# Fitting a nanobody to a fungal CENP-V/GFA domain

A phenylalanine on a target loop stands out at this site, with several side chains of the starting nanobody gathered around it. The target is a CENP-V/GFA domain-containing protein from Chaetothyriales, possibly just one domain of it. All structures and binding effects here are computed, and none is measured.

Target sequence: MSAESPISPTGSKPKSQVYEGGCHCGAVKYTVKISPPIEEGPVTSCNCSICHINGYLMVYPLDSNITWQSGFDGMTKYSFGQKRVMHSFCPKCGTAIGCKSGDPNFFADNRAINVRTLQGVDLDKLKLRKVNGRAS

Starting nanobody: QVQLQESGGGLVQAGGSLRLSCAASAALDDFLLMGWYRQAPGKERAAAAAALFDGQTTAADSVKGRFTISRDNAKNTVYLQMNSLKPEDTAVYYCAAVIDFPGGHIYWGQGTQVTVSS

That phenylalanine is the target's Phe107. Numbering runs sequentially along each chain, without an antibody scheme. Changes are always in the nanobody, and each variant is built on the best design so far, called the parent.

## 1. Positions 100 and 101

Valine goes in place of both Asp100 and Phe101 in CDR3. Asp100 touches target Cys46, while Phe101 nestles among target Tyr60, Val85, Cys99, Lys100, Ser101, Phe106, Phe107 and Ala112.

Predicted effect on affinity: strongly detrimental. Val100 still meets Cys46, but Val101 reaches only Tyr60, Val85 and Phe107, and the nanobody shifts. Valine is probably too small for the ring's pocket.

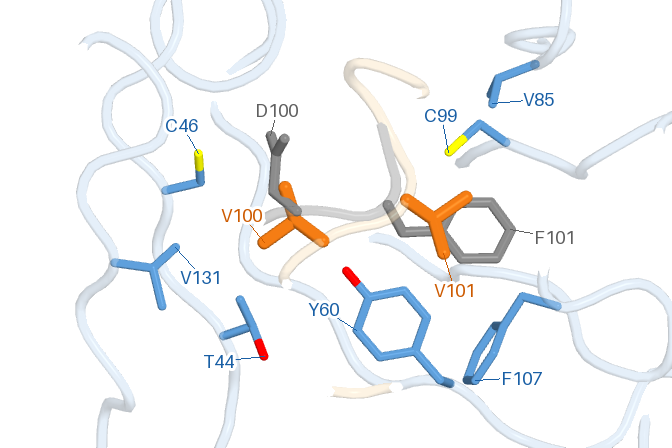
Valine at 100 and 101 near target Cys46, Tyr60 and Phe107, with old side chains gray, new ones orange and target residues blue. Each close-up shows one of several predicted models, with close polar atoms joined by dashes; some don't hold up in repeat predictions, and the text doesn't count them.

## 2. Positions 33 and 104

Next comes valine in place of Leu33 (CDR1), which touches target Phe107, and histidine in place of Gly104 (CDR3), whose backbone hydrogen-bonds to target Arg84.

Set against the parent, the variant's predicted binding is inferior. Val33 meets target Phe106 and Phe107, but His104 finds no lasting partner. The nanobody moves and sheds backbone hydrogen bonds to target Asn105 and Arg129, which may explain the cost.

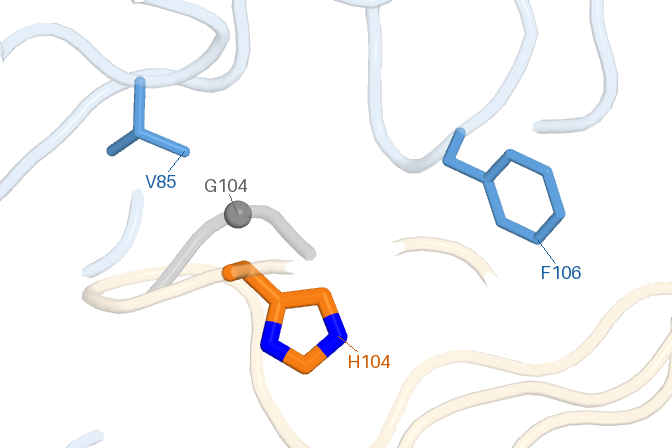
Histidine in place of Gly104, beside target Val85 and Phe106.

## 3. Positions 31, 50 and 104

This variant has methionine in place of Phe31, glycine in place of Ala50 and alanine in place of Gly104. Phe31 and Gly104 make backbone hydrogen bonds to target Arg129 and Arg84 respectively, and Ala50 grazes target Met1.

With these changes, modelled binding comes out weaker than the parent's. Met31 keeps its bond, Gly50 has no stable contact, and Ala104 trades the Arg84 bond for contact with target Val85. That small patch may not repay the lost bond.

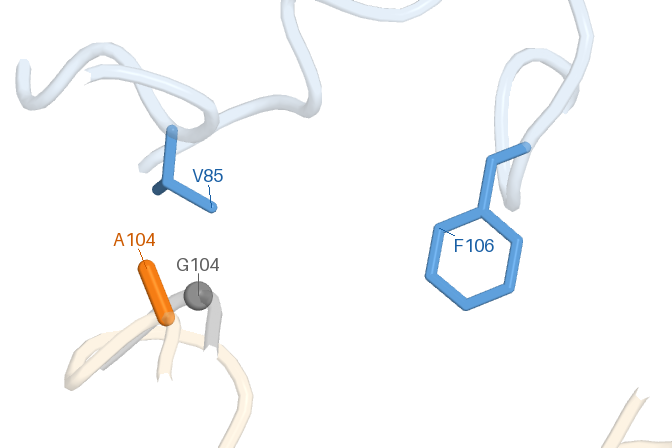
Alanine in place of Gly104, beside target Val85 and Phe106.

## 4. Positions 53, 102 and 104

Here we have glutamine in place of Phe53 (CDR2), isoleucine in place of Pro102 and leucine in place of Gly104. Phe53 touches target Pro42, Tyr60 and Arg129. Pro102 lies against target Cys51, Tyr56, Met58 and Cys99. The backbones of Pro102 and Gly104 bond to target His87 and Arg84 respectively.

Expected effect on affinity: beneficial, so this becomes the parent. In a shifted pose, Gln53 keeps only Pro42. Ile102 contacts target Ile50, Tyr56, His87 and Cys99 and bonds to Arg84 through its backbone, while Leu104 covers target Arg84, Phe106 and Phe107. Burying these branched hydrophobic side chains plausibly helps, though no change is tested alone.

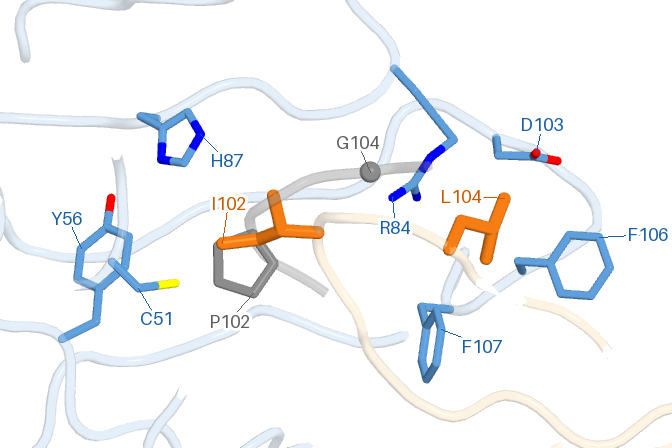
Isoleucine at 102 and leucine at 104, among target Tyr56, Arg84, His87 and Phe106.

## 5. Positions 56, 101 and 102

The changes are arginine in place of Gln56, which touches target Leu62, leucine in place of Phe101 and alanine in place of Ile102. The latter two fill neighboring pockets around target Cys99.

Against the parent, computed binding is far inferior. Arg56 only brushes Leu62, Leu101 keeps just target Val85, Cys99 and Phe107, and Ala102 touches target Tyr56 with a backbone bond to His87. Both pockets are likely underfilled.

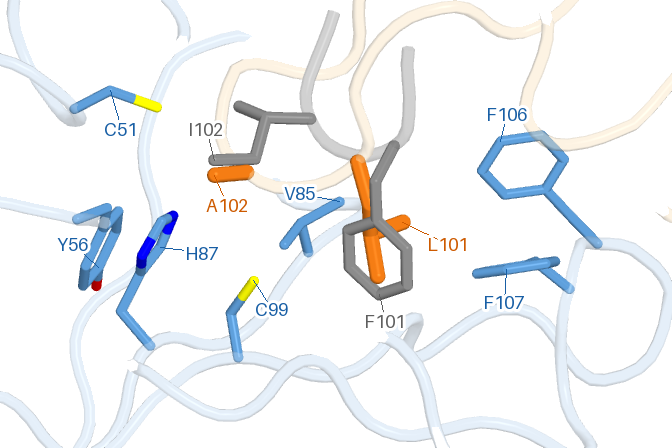
Leucine at 101 and alanine at 102, near target Tyr56, Val85 and Cys99.

## 6. Positions 33 and 101

Phenylalanine goes in place of Leu33 and alanine in place of Phe101. Both old residues touch target Phe107, Phe101 from within its pocket.

With this pair, predicted binding comes out much weaker. Phe33 meets target Phe106 and Phe107, but Ala101 retains only target Tyr60. A ring added in CDR1 apparently cannot make up for an emptied pocket.

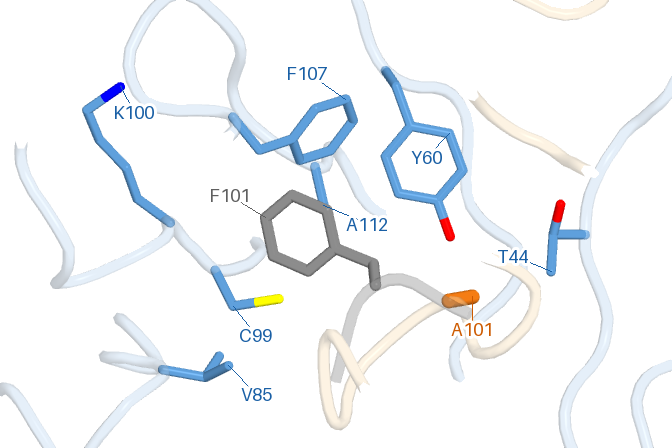
Alanine in place of Phe101, among target Tyr60, Val85, Cys99 and Phe107.

## 7. Positions 55 and 57

In CDR2, asparagine goes in place of Gly55, which has no regular partner, and methionine in place of Thr57, which skims target Pro9.

Modelled effect on affinity: beneficial, and both changes carry forward. Asn55 hydrogen-bonds to the backbone of target Ser35. Met57 rests on target Ile7 and pairs backbones with Ser8, while the nanobody's framework Ile69 pairs backbones with Ile7. Together the changes seem to secure the target's N-terminal segment alongside the nanobody.

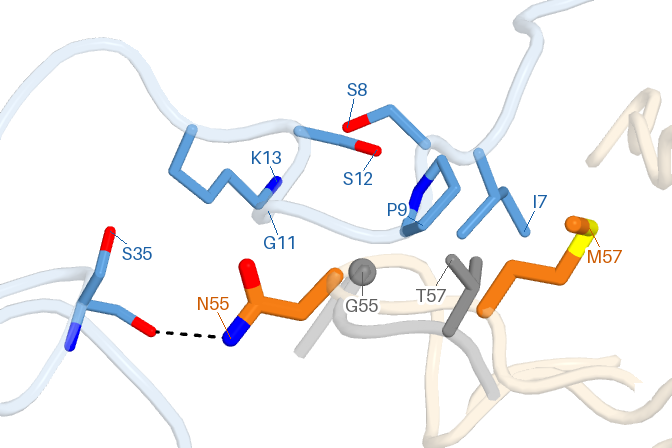
Asparagine at 55 and methionine at 57, near target Ile7, Ser8 and Ser35.

## 8. Positions 33 and 101

This variant puts glutamate in place of Leu33, a contact of target Phe107, and leucine in place of the pocket-filling Phe101.

Compared with the parent, its predicted binding is far inferior. No reliable pose emerges, so new contacts are unknown. A charge beside an aromatic surface and a smaller pocket residue are both plausible causes.

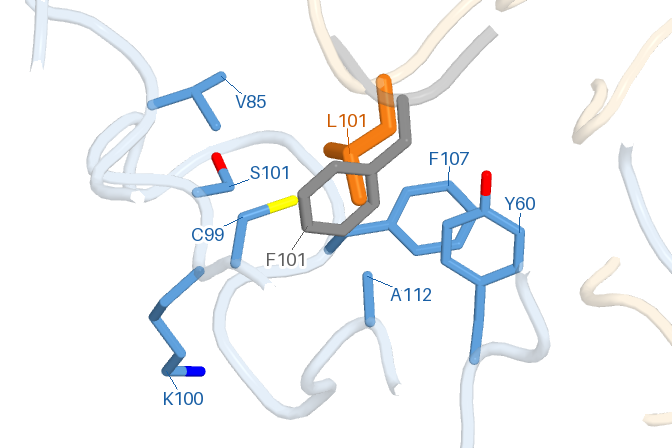
Leucine in place of Phe101, with target Tyr60, Val85, Cys99 and Phe107.

## 9. Positions 52 and 99

Tyrosine goes in place of Leu52, which touches target Tyr60 and Phe107, and phenylalanine in place of Ile99, which touches target Val131 and bonds through its backbone to Arg129.

With these rings, computed binding comes out weaker. Tyr52 keeps Phe107 and hydrogen-bonds to target Asn110 but leaves Tyr60. Phe99 keeps the bond and loses Val131. The new polar contact may be worth less than the lost packing.

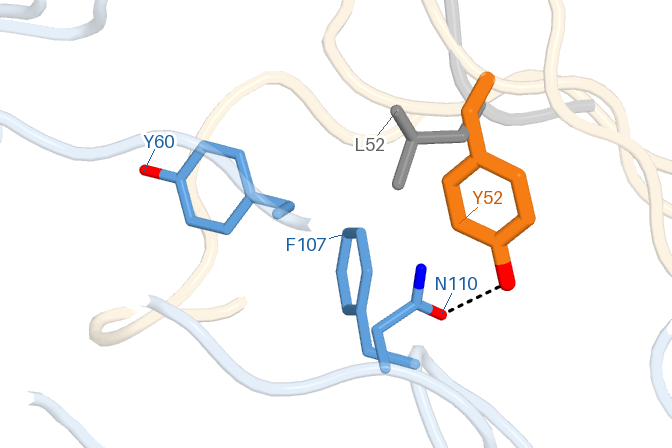
Tyrosine in place of Leu52, near target Tyr60, Phe107 and Asn110.

## 10. Positions 32 and 101

Now it is valine in place of Leu32 and leucine in place of Phe101. Both old residues touch target Tyr60 and Phe107, with Phe101 extending to the strand carrying target Cys99.

Predicted effect on affinity: strongly detrimental. Val32 keeps only Tyr60, and Leu101 only Tyr60 and Phe107. Framework hydrogen bonds to target Asn105 also disappear. Leucine is hydrophobic, but seems to lack the ring's reach and flat shape.

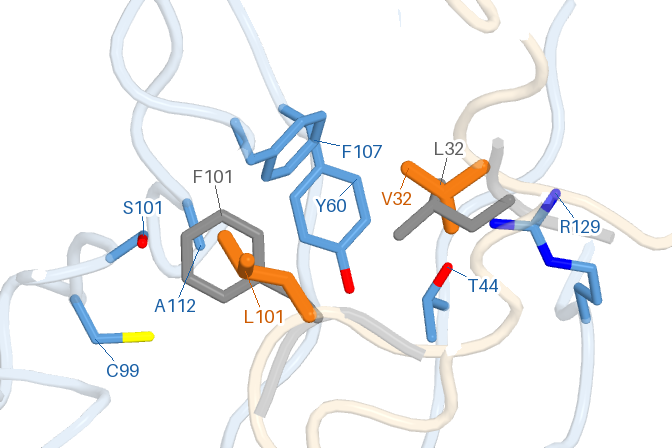
Valine at 32 and leucine at 101, near target Tyr60, Cys99 and Phe107.

## 11. Positions 33, 52 and 54

This one has alanine in place of Leu33, isoleucine in place of Leu52 and serine in place of Asp54. Both leucines touch target Phe107, Leu52 also meets target Tyr60, and Asp54 grazes target Ile7.

Set against the parent, modelled binding is inferior. Ala33 and Ile52 keep those partners, Ile52 adds target Asn110, and Ser54 has none. Local contacts explain little, though the nanobody's Asn55 and Ile69 lose their bonds to target Ser35 and Ile7.

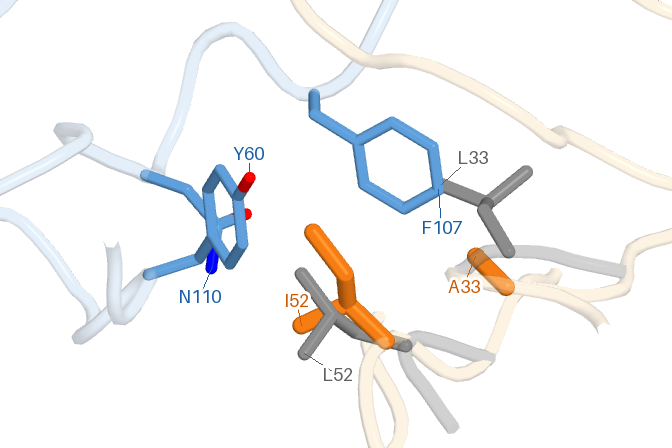
Alanine at 33 and isoleucine at 52, near target Tyr60, Phe107 and Asn110.

## 12. Positions 57, 104 and 105

Threonine returns in place of Met57 and glycine in place of Leu104, with arginine in place of His105. The old residues contact the target at Ile7 and Ser8, at Arg84 and Phe106, and at Ser136, respectively.

With all three, predicted binding comes out much weaker. Arg105 keeps Ser136, but Thr57 disengages and Gly104 hardly reaches its partners. Losing two hydrophobic contacts is the likely reason.

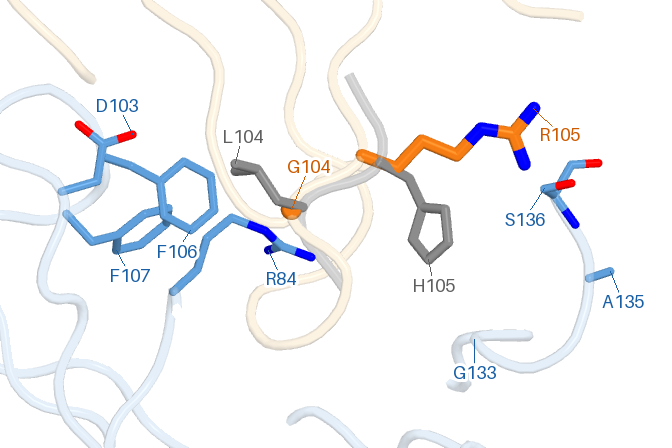
Glycine at 104 and arginine at 105, near target Arg84, Phe106 and Ser136.

## 13. Positions 32, 33 and 106

The changes are histidine in place of Leu32, isoleucine in place of Leu33 and leucine in place of Ile106. Both leucines touch target Phe107, Leu32 also touches target Tyr60, and Ile106 meets target Phe106.

Expected effect on affinity: strongly detrimental. The nanobody shifts, and His32 keeps only Tyr60, although Ile33 adds target Asn110 and Leu106 adds Phe107. Polar histidine may fit poorly between the target's two rings.

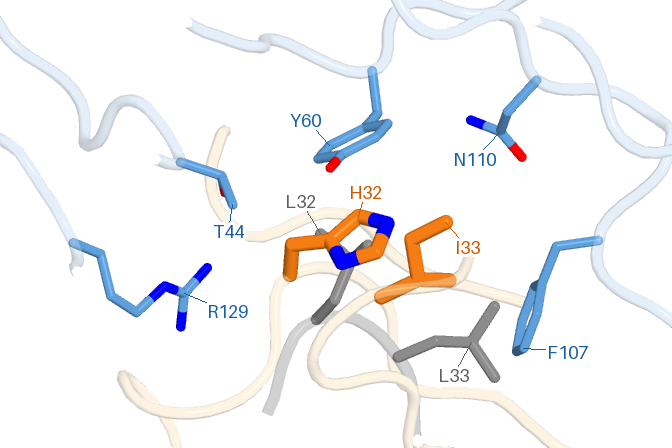
Histidine at 32 and isoleucine at 33, near target Tyr60, Phe107 and Asn110.

## 14. Positions 55 and 103

Lysine goes in place of Asn55, which bonds to target Ser35, and proline in place of Gly103, which brushes target Arg84.

Against the parent, computed binding is far inferior. Lys55 loses the bond, and neither new residue makes firm contact. The nanobody's Ile102 also loses target Ile50 and its Arg84 bond, suggesting that rigid proline distorts the CDR3 tip.

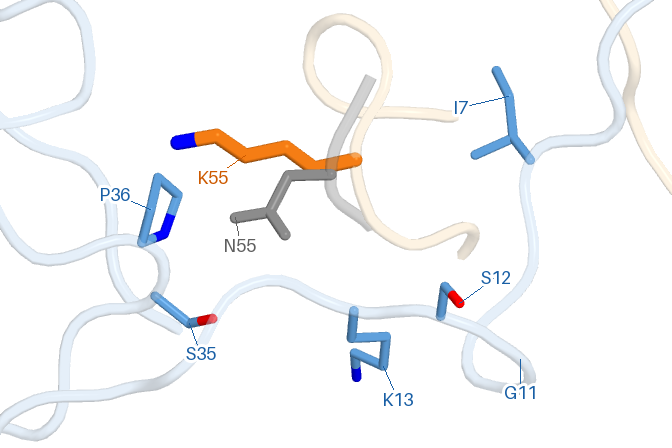
Lysine in place of Asn55, near target Ile7, Ser35 and Pro36.

## 15. Positions 29, 32 and 103

Here glutamate goes in place of Asp29, tyrosine in place of Leu32 and phenylalanine in place of Gly103. Asp29 and Gly103 graze target Arg129 and Arg84 respectively, while Leu32 contacts target Tyr60 and Phe107.

With these changes, predicted binding comes out much weaker. The pose is too uncertain to assign contacts, so crowding by the new rings is only a guess.

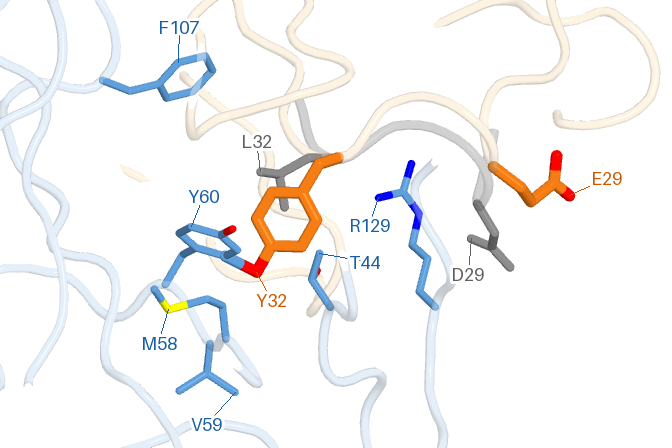
Glutamate at 29 and tyrosine at 32, near target Tyr60, Phe107 and Arg129.

## 16. Positions 100 and 102

Alanine goes in place of Asp100, which skims target Phe107 and Val131, and threonine in place of Ile102, which contacts target Ile50, Tyr56, His87 and Cys99.

Modelled effect on affinity: strongly detrimental. Ala100 stays peripheral. Thr102 gains target Cys51 but loses Cys99 and the backbone bond to target Arg84. Threonine is branched like isoleucine, but probably too small and polar here.

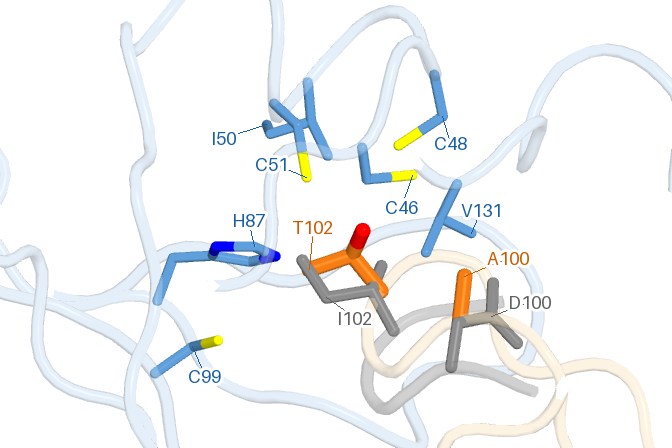
Alanine at 100 and threonine at 102, near target Cys46, Ile50 and His87.

## 17. Positions 29, 33 and 102

This variant has arginine in place of Asp29, valine in place of Leu33 and glutamate in place of Ile102. The old residues respectively graze target Arg129, touch target Phe107 and fill the pocket by target Tyr56.

Compared with the parent, predicted binding is far inferior. Arg29 makes a backbone bond to Arg129, and Val33 adds target Phe106. Glu102 moves toward target Cys48 and Phe80 and hydrogen-bonds to His87, abandoning Tyr56 and Cys99. That bond probably cannot pay for putting a charge in largely hydrophobic surroundings.

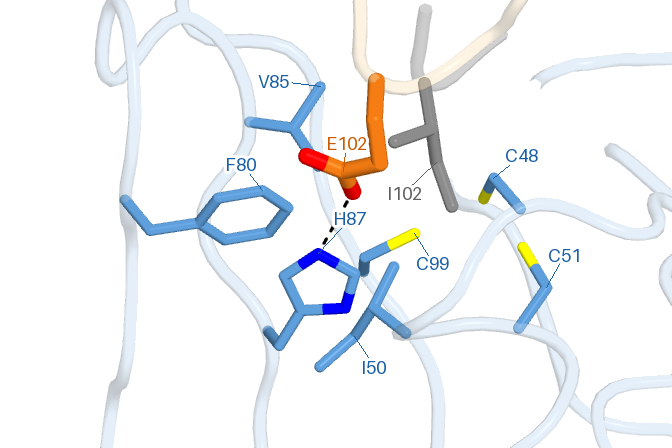
Glutamate in place of Ile102, among target Cys48, Ile50, Phe80 and His87.

## The best design

Variant 7 is the overall best: QVQLQESGGGLVQAGGSLRLSCAASAALDDFLLMGWYRQAPGKERAAAAAALQDNQMTAADSVKGRFTISRDNAKNTVYLQMNSLKPEDTAVYYCAAVIDFIGLHIYWGQGTQVTVSS

It carries Gln53, Asn55, Met57, Ile102 and Leu104. It is predicted to bind far better than the starting nanobody, with a confidently modelled interface.

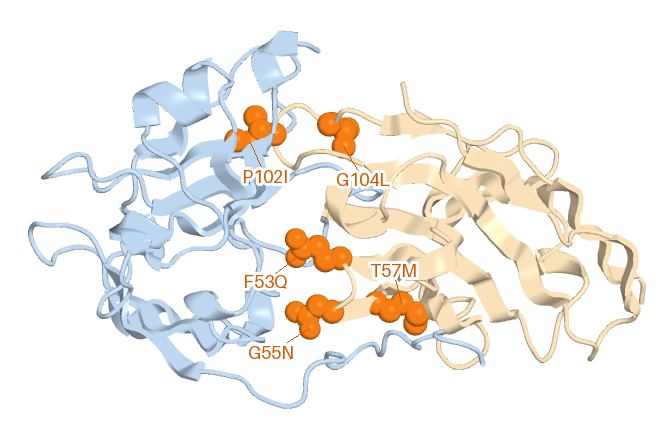
The final complex, target pale blue and nanobody pale orange, with changed side chains as orange spheres.

## What this target wants

The predictions favor a hydrophobic CDR3 tip: phenylalanine at 101 among target Tyr60, Val85, Cys99 and Phe107, isoleucine at 102 by target Ile50 and Tyr56, and leucine at 104 against target Arg84 and Phe106. They also favor keeping the nanobody's leucines at 32, 33 and 52 around target Phe107. In CDR2, asparagine at 55 supplies a hydrogen bond to target Ser35, and methionine at 57 covers target Ile7.

Since every variant combines changes, these preferences are inferences. On that evidence, avoid shrinking the side chain at 101, putting small or polar residues at 102, or replacing Gly103 with something rigid or bulky.